A helical minibinder against a Campylobacterales sulfatase-modifying factor domain protein

The binder covered a patch of loops and a short stretch of helix on the sulfatase-modifying factor enzyme domain-containing protein from Campylobacterales. This surface was rich in arginine and lysine and included an exposed phenylalanine. All structures and binding outcomes described here were computed, and none came from an assay.

Target sequence: MKNEIQTIIKKVGPTRVEIDNTILNVEDYKDIQPGSDVVIFKTKNKDYKLSLNLDCDLVENIKHEIIGGFHYSLVPKDFKARNNISKKRAEKLRGINEFSIWTQEHRPTCSPKGMSYIKKYDCWVDIYMCNSEHKKYGTSAAGLHFLAGGNSYGRINPKGEDNFLYKDFKAVAKQYGKRFITWDEFITAARGVKEFASAGNDDNGITKHHPDFISKYGIEQATGHNWIWSEKIDNEKAVLVGGIRDNGVNAGSRASGWYSYVWYSFWGIGCRFACDSLNPVRKSRK

Starting binder, 64 residues: MSLLEQMKQAIREGDEERAQELYNYAQEEYNAGNSDNVEELIEVIILAEVFEDDEEEAKDIVEE

Predicted complex (target, then binder):
Amino acid sequence: MKNEIQTIIKKVGPTRVEIDNTILNVEDYKDIQPGSDVVIFKTKNKDYKLSLNLDCDLVENIKHEIIGGFHYSLVPKDFKARNNISKKRAEKLRGINEFSIWTQEHRPTCSPKGMSYIKKYDCWVDIYMCNSEHKKYGTSAAGLHFLAGGNSYGRINPKGEDNFLYKDFKAVAKQYGKRFITWDEFITAARGVKEFASAGNDDNGITKHHPDFISKYGIEQATGHNWIWSEKIDNEKAVLVGGIRDNGVNAGSRASGWYSYVWYSFWGIGCRFACDSLNPVRKSRK
Amino acid sequence: MSLLEQMKQAIREGDEERAQELYNYAQEEYNAGNSDNVEELIEVIILAEVFEDDEEEAKDIVEE
């Protein structure tokens, strides 16, 4: 069997990637808008093209070879360095999220749509908090109401209902090959947010871009919106991280509720999934 | 010079030993609850962690 040449997809601008000296621009495609998960495929004529509608998990059409993809984010092209996000880091977040770029060799074991790569832990984290897209497809998406416990006070869960508990989040994650983010993973994944702050009235319970609560990995609303279920401490309790919209100075990347009982139901508790890499990084001895 | 400025200077100089000393001090002060400036302690800790992970990124942040 012949060894495959490793695929390299390089971000070369907020709307552009390069593969094999070919530049692909999302702006050349009228149906690709911010918030889209984009697939790169190769036609039988060896031309590279973009699509919104190809299945990332399997190559089922012999006319097309799935090369990789990315998240075309909600981060505006004029997003400025702020908090602990440098100018160079801000360039990686604008438009195409550089950390969302995946290939068949560099990807999570689950569907790669809507996820950012966290190099320190060699894992992938959902860009958006859990919402109805997770229930239906297991993938994260912008523009949808958070799933949370309890009955909403109207604005966070205006239909009043989900009462989505620790166990319900866990079941969805397991169904789609994902898991809860760990406490240590969260601290790293949430770096770059405005520390000691929460969203307040900017939190309308919908997954979106917020310039002060995006992390340096492009994780949206990473802190200060809803507590995020994390790892268990024992049979009955798990860690909560990040803080809710009203926590103020007590919210942030290192914010913790310490723990809550896993049967507890509260509108301010949701989830953000993670997934391990398909090809874990191995260190060679030198 | 403030603790935060001392950490920034250690990063500018690439002084890993000094950064570790400042990190350890900030961590101890934070854990003890002894500071009126908890936010500065956390900022020092975060910068030290970024420096450990990626020295070039830490230098970029400090210069901005």

The binder's third helix lay against target Arg191, Glu195, Phe196 and Arg254, and its fourth followed the target segment from Asn84 to Arg89. Each trial introduced mutations into the parent sequence, the best binder at that point, and was compared with it.

The first trial, Ile45Leu/Asp53Asn/Asp60Gln, replaced an isoleucine resting on target Arg254 and two aspartates, Asp53 paired with target Lys120 and Arg191, and Asp60 with target Lys88. With these mutations, predicted engagement was greatly impaired. No reliable bound arrangement emerged, possibly because neutral amides could not maintain salt bridges to this basic surface.

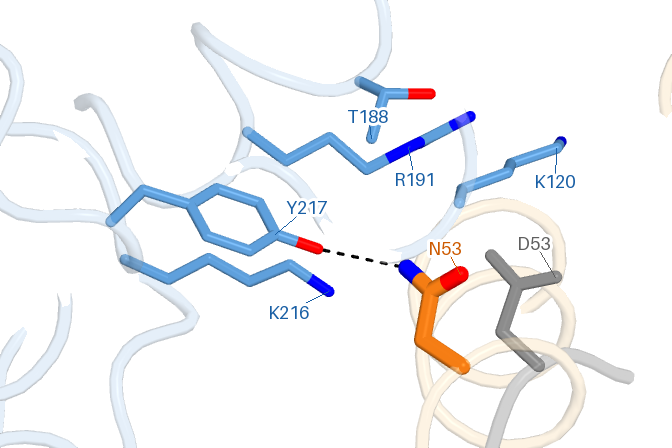
Asp53Asn near target Lys120, Arg191 and Lys216, with the old side chain gray, the new one orange and target residues blue. Throughout, dashed lines are the polar contacts of just the one model drawn; the text counts only contacts that most of the models share.

Asp60Ser/Ile61Val/Glu64Asp shortened three side chains that met target Lys88, Asn84 and Ser86, and Ser86 and Lys87, respectively. It left the design a much weaker binder in prediction. The complex was poorly defined, and the shorter residues may have fallen out of reach of their partners.

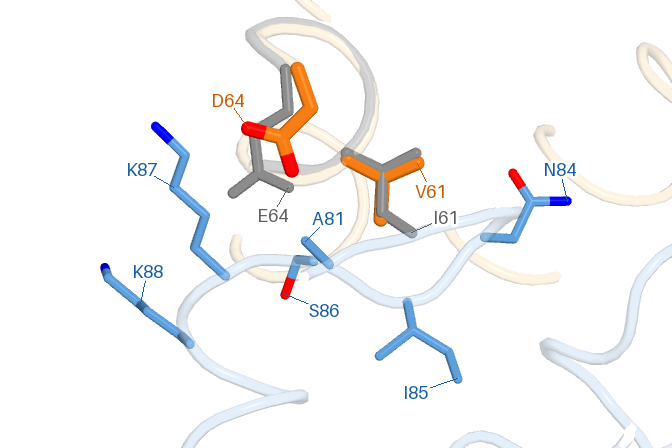
Ile61Val and Glu64Asp, overlaid on the parent pose, beside target Asn84, Ser86 and Lys87.

Ile42Met/Ile46Phe altered the isoleucines lying against target Phe196 and Glu195, respectively. For this variant, computed affinity declined sharply. The binder could not be placed with confidence, which perhaps reflected a poor fit for the longer or bulkier side chains.

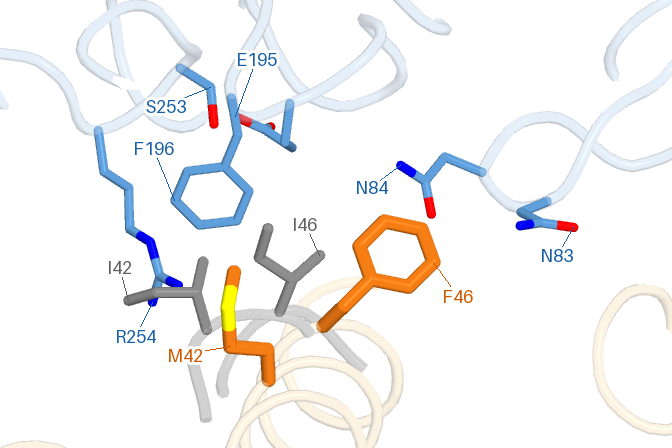
Ile42Met and Ile46Phe near target Asn84, Glu195 and Phe196.

Ile42Tyr/Ile45Trp/Ile61Tyr put aromatic rings where isoleucines had touched target Phe196, Arg254, and Asn84 and Ser86, respectively. When the binder took these on, its modelled engagement was severely impaired. No convincing complex formed, and three large rings may have crowded the interface.

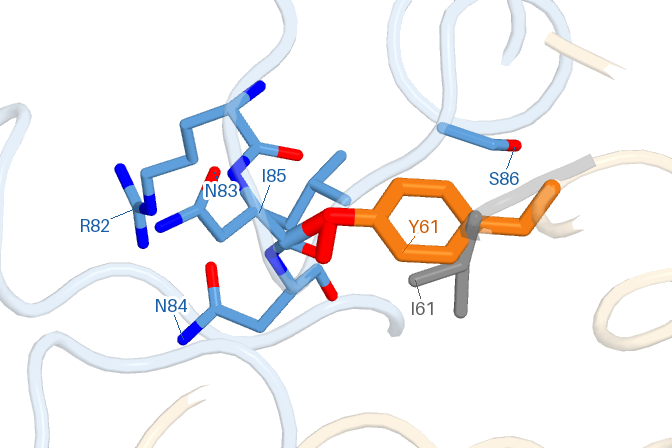
Ile61Tyr beside the target loop from Arg82 to Ser86.

In Glu39Phe/Ile61His/Glu64Asn, Glu39 had leaned on target Phe196, Ile61 on Asn84 and Ser86, and Glu64 had hydrogen-bonded to the target backbone at Lys87. The mutations yielded a far weaker predicted binder. Its position was uncertain, so the contacts offered no explanation.

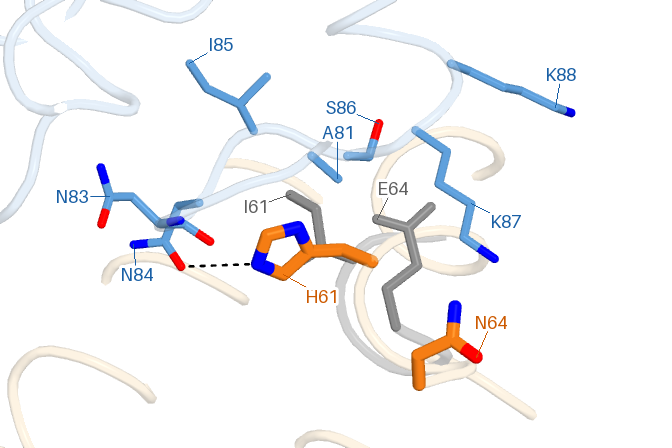
Ile61His and Glu64Asn near target Asn84, Ser86 and Lys87.

Ile42Trp/Ile46Tyr/Glu49Gln changed the isoleucines against target Phe196 and Glu195, along with a glutamate that bridged target Arg191 and Arg254. Expected affinity fell steeply. Without a dependable model of the complex, added bulk could not be distinguished from lost charge as the cause.

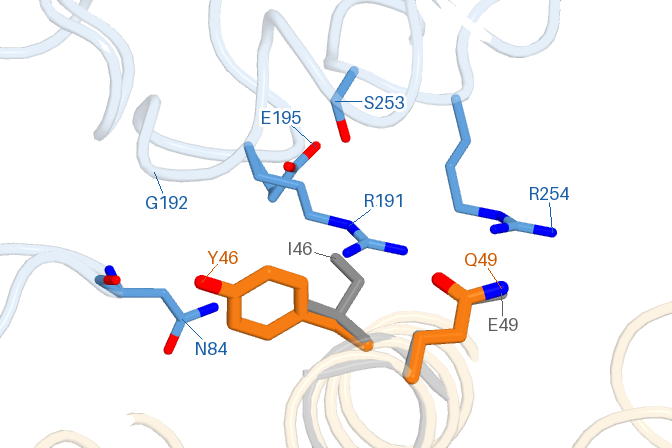
Ile46Tyr and Glu49Gln, overlaid on the parent pose, near target Arg191, Glu195 and Arg254.

Glu39Ile/Ile45Asp/Ile46Lys replaced residues touching target Phe196, Arg254 and Glu195, respectively. With these substitutions, predicted engagement was impaired. Although each new side chain looked complementary to its neighbor, no clear binding mode appeared. The two new charges may have cost more in shedding water than they recovered by pairing.

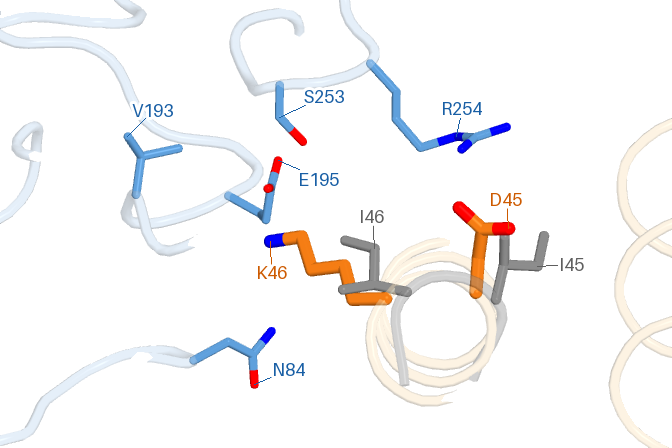
Ile45Asp and Ile46Lys, overlaid on the parent pose, near target Glu195 and Arg254.

Ile42Tyr/Asp53Trp exchanged the isoleucine on target Phe196 and the aspartate paired with target Lys120 and Arg191. It left a much weaker binder by computation. The pose was unresolved, though trading a small acid for a large ring among basic residues plausibly contributed.

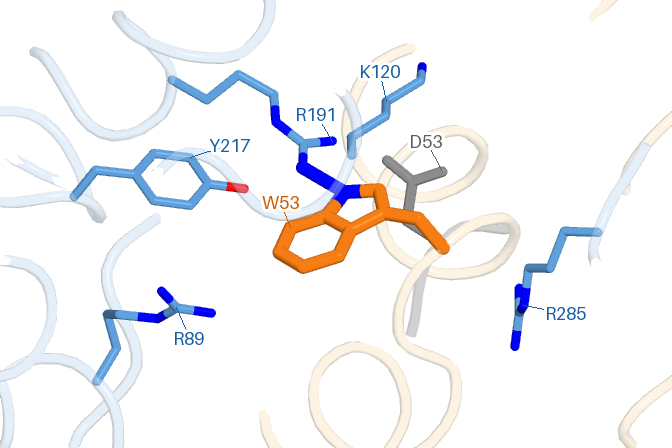
Asp53Trp among target Arg89, Lys120, Arg191 and Tyr217.

Glu39Leu/Ile42Trp/Glu56Asp changed both residues resting on target Phe196 and a glutamate that grazed target Lys88. For this variant, predicted affinity declined. No trustworthy contacts were available to account for the loss.

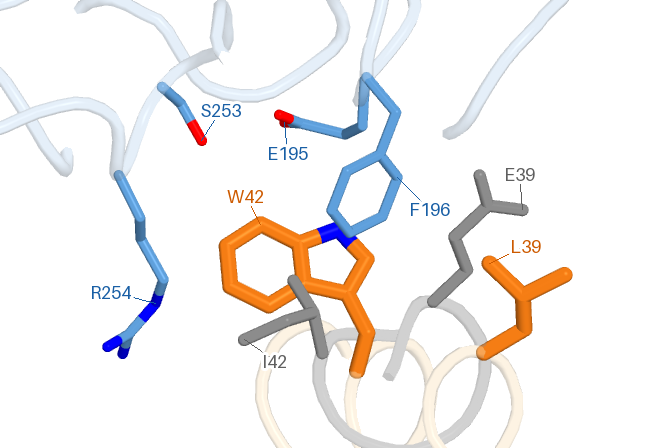
Glu39Leu and Ile42Trp near target Glu195, Phe196 and Arg254.

In Ile42Arg/Glu43Gln/Asp60Ala, Ile42 had lain on target Phe196, Glu43 had lacked a steady partner, and Asp60 had paired with target Lys88. Once the binder carried these mutations, its predicted engagement was enhanced, and the variant became the parent sequence. Arg42 lay against target Phe196 and Val249, Gln43 hydrogen-bonded to target Asn83, and Ala60 only brushed target Ser86. The binder also shifted, bringing its Tyr30, Ile45 and Ile46 onto Phe196 as Glu39 left it. Arginine can pack with its long stem while keeping its charge in water, and fuller enclosure of the phenylalanine may have outweighed the lost salt bridge, although no mutation was tested alone.

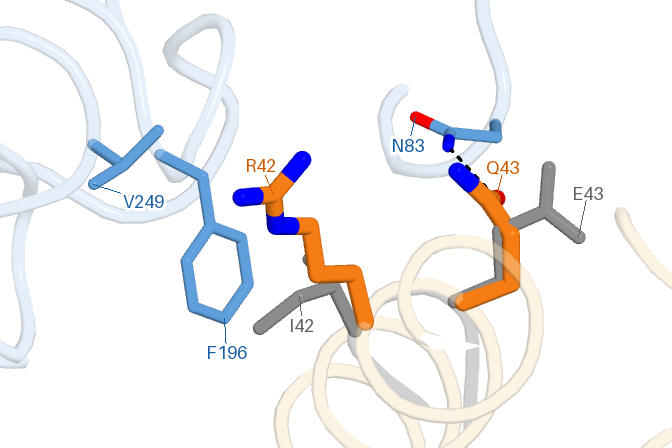
Ile42Arg and Glu43Gln near target Asn83, Phe196 and Val249, with the old binder overlaid on the new pose.

Arg42Trp/Asp53Met removed the arginine covering target Phe196 and Val249 and the aspartate now paired with target Lys216. This made the design a far weaker predicted binder. It had no well-defined placement, and either the altered packing or the missing acid could have been responsible.

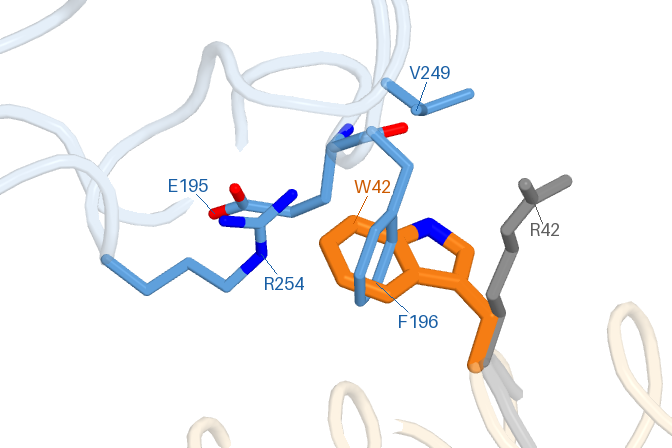
Arg42Trp, overlaid on the parent pose, beside target Phe196 and Val249.

Glu49Gln/Ala60Asp neutralized a glutamate that touched target Arg191 but sat near the like charge of target Glu195, and replaced the alanine that skimmed target Ser86. Computed affinity improved, and both mutations were carried forward. Gln49 made a backbone hydrogen bond to Arg191 and lay against it and target Arg254. Asp60 regained its salt bridge with target Lys88, and binder Ile46 reached target Asn83. Relief of repulsion and the restored ion pair probably both helped. Glu49Gln had earlier belonged to a losing variant, but in another parent and beside two aromatic substitutions.

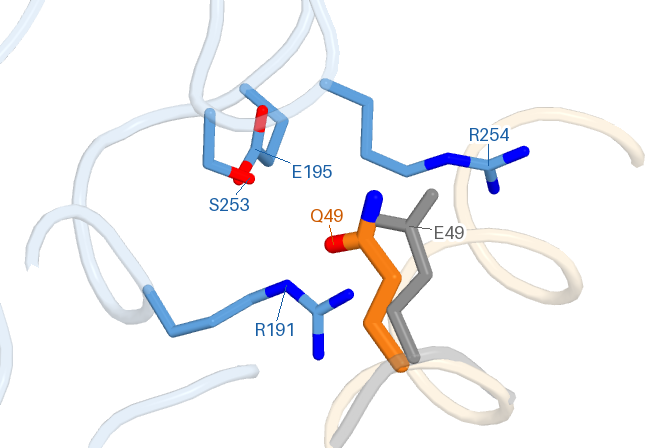
Glu49Gln among target Arg191, Glu195 and Arg254.

Gln49Tyr/Glu52Trp replaced that glutamine on target Arg191 and Arg254, together with a glutamate salt-bridged to Arg191. With this pair, modelled engagement was greatly impaired. Tyr49 kept the glutamine's contacts and added target Glu195, while Trp52 gave up the salt bridge and rested on Arg254. Binder Asp53 also lost its pairing with Arg191, and Gln43 and Ile61 lost touch with target Asn83. The added aromatic surface apparently did not repay these losses.

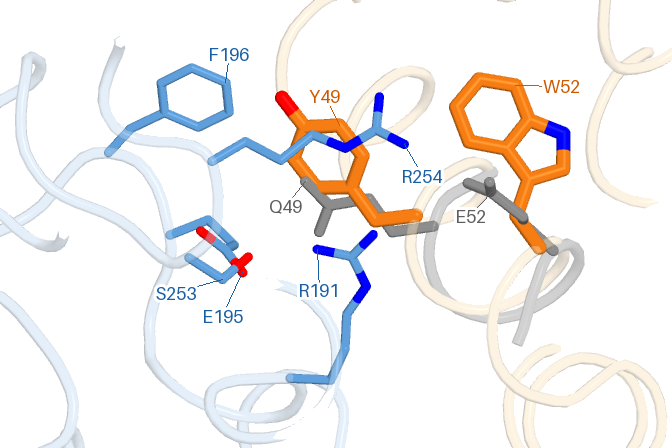
Gln49Tyr and Glu52Trp near target Arg191, Glu195, Phe196 and Arg254.

In Tyr23Leu/Ile45Val/Glu57Asp, Tyr23 had scarcely reached target Arg254, and Ile45 had rested on target Phe196. Glu57 had hydrogen-bonded to the backbone and side chain of target Ser86 and paired with target Arg89 and Lys216. The mutations left a much weaker binder in the model. Leu23 had no steady contact, and Val45 still met Phe196. Asp57 kept one bond to Ser86 and the bridge to Lys216 but lost the backbone bond and Arg89. Binder Ile46 left target Asn83, while Asp53 gained a hydrogen bond to target Tyr217 and Asp60 settled against target Lys88. An acid one methylene too short at position 57 was a likely cause, though not an isolated one.

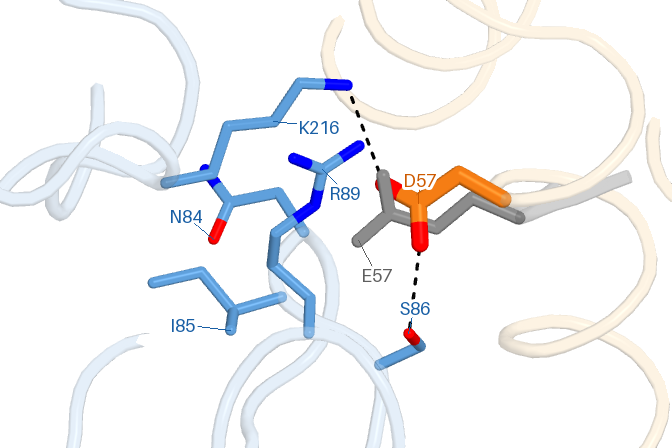
Glu57Asp beside target Ser86, Arg89 and Lys216.

Gln43Glu/Gln49Trp changed the glutamine bonded to target Asn83 and the one against target Arg191 and Arg254. For this variant, predicted affinity improved, and it became the parent sequence. Trp49 spread across target Arg191, Glu195, Phe196 and Arg254, though without the backbone hydrogen bond. Glu43 made only glancing contact with Asn83, and binder Ile45 and Ile46 lost Phe196 and Asn83, respectively. A broad indole ring suits both arginine and aromatic neighbors, which may explain the gain. Unlike the tyrosine tried here, it reached Phe196 and was accompanied by an intact Glu52. The restored negative charge at position 43 may also have contributed.

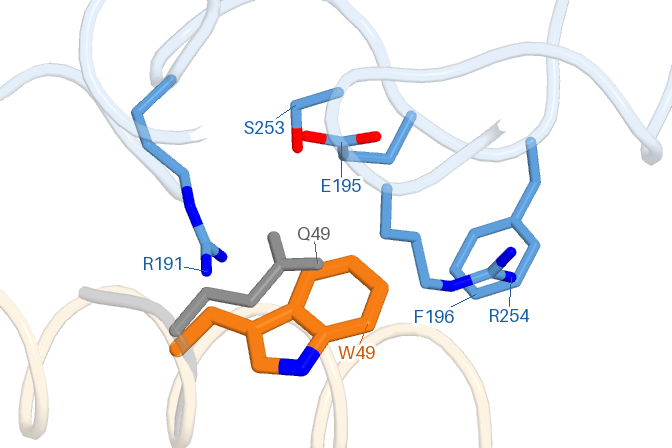
Gln49Trp among target Arg191, Glu195, Phe196 and Arg254.

Asp53Pro/Glu57Arg replaced the acid paired with target Arg191 and the acid that engaged target Ser86, Arg89 and Lys216. When the binder took on these changes, its expected engagement was severely impaired. No credible pose remained. Proline may have distorted the helix, and arginine would have put a positive charge among basic residues.

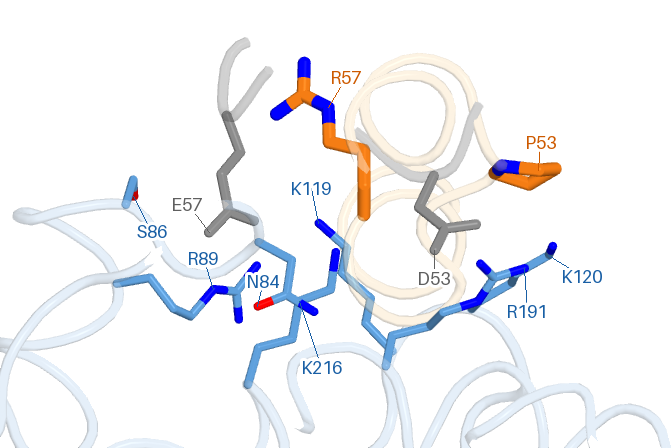
Asp53Pro and Glu57Arg, overlaid on the parent pose, near target Ser86, Arg89, Arg191 and Lys216.

The best design was the one produced by Gln43Glu/Gln49Trp. Because positions 43 and 60 had returned to their original residues, it differed from the start only by Ile42Arg/Glu49Trp. It was predicted to bind far better than the starting design, with a confidently modelled interface.

Final binder: MSLLEQMKQAIREGDEERAQELYNYAQEEYNAGNSDNVEELREVIILAWVFEDDEEEAKDIVEE

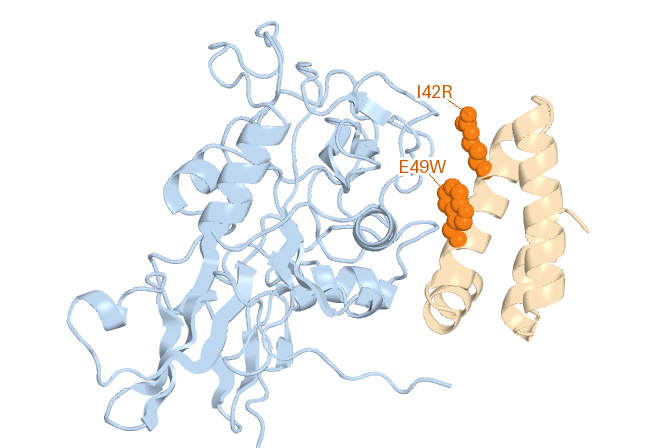
The final complex, with the target pale blue, the binder pale orange, and the side chains introduced by Ile42Arg/Glu49Trp as orange spheres.

Taken together, the predictions favored a binder that surrounded target Phe196 with packing surface and met the nearby basic residues with acids. Binder Tyr30, Arg42, Ile46 and Trp49 enclosed the phenylalanine, with the long arginine extending to target Val249 and the tryptophan lying against target Arg191 and Arg254. Binder Asp53, Asp54 and Asp60 paired with target Arg191, Arg89 and Lys88, respectively, and a full-length glutamate at position 57 linked target Ser86, Arg89 and Lys216. Compact aliphatic residues, Val50 and Ile61, covered the target loop around Asn84, while Glu64 bonded to the backbone of target Lys87.

The predictions disfavored variants with aromatic residues at binder positions 42, 46, 52 or 61, without the acid at 53, or with a shortened or positive side chain at 57, whereas the acid at 60 could be spared in one setting. These cautions rested on combined mutations and so remained inferences. An added ring accompanied a predicted gain only at position 49, as a tryptophan with the neighboring acids left in place.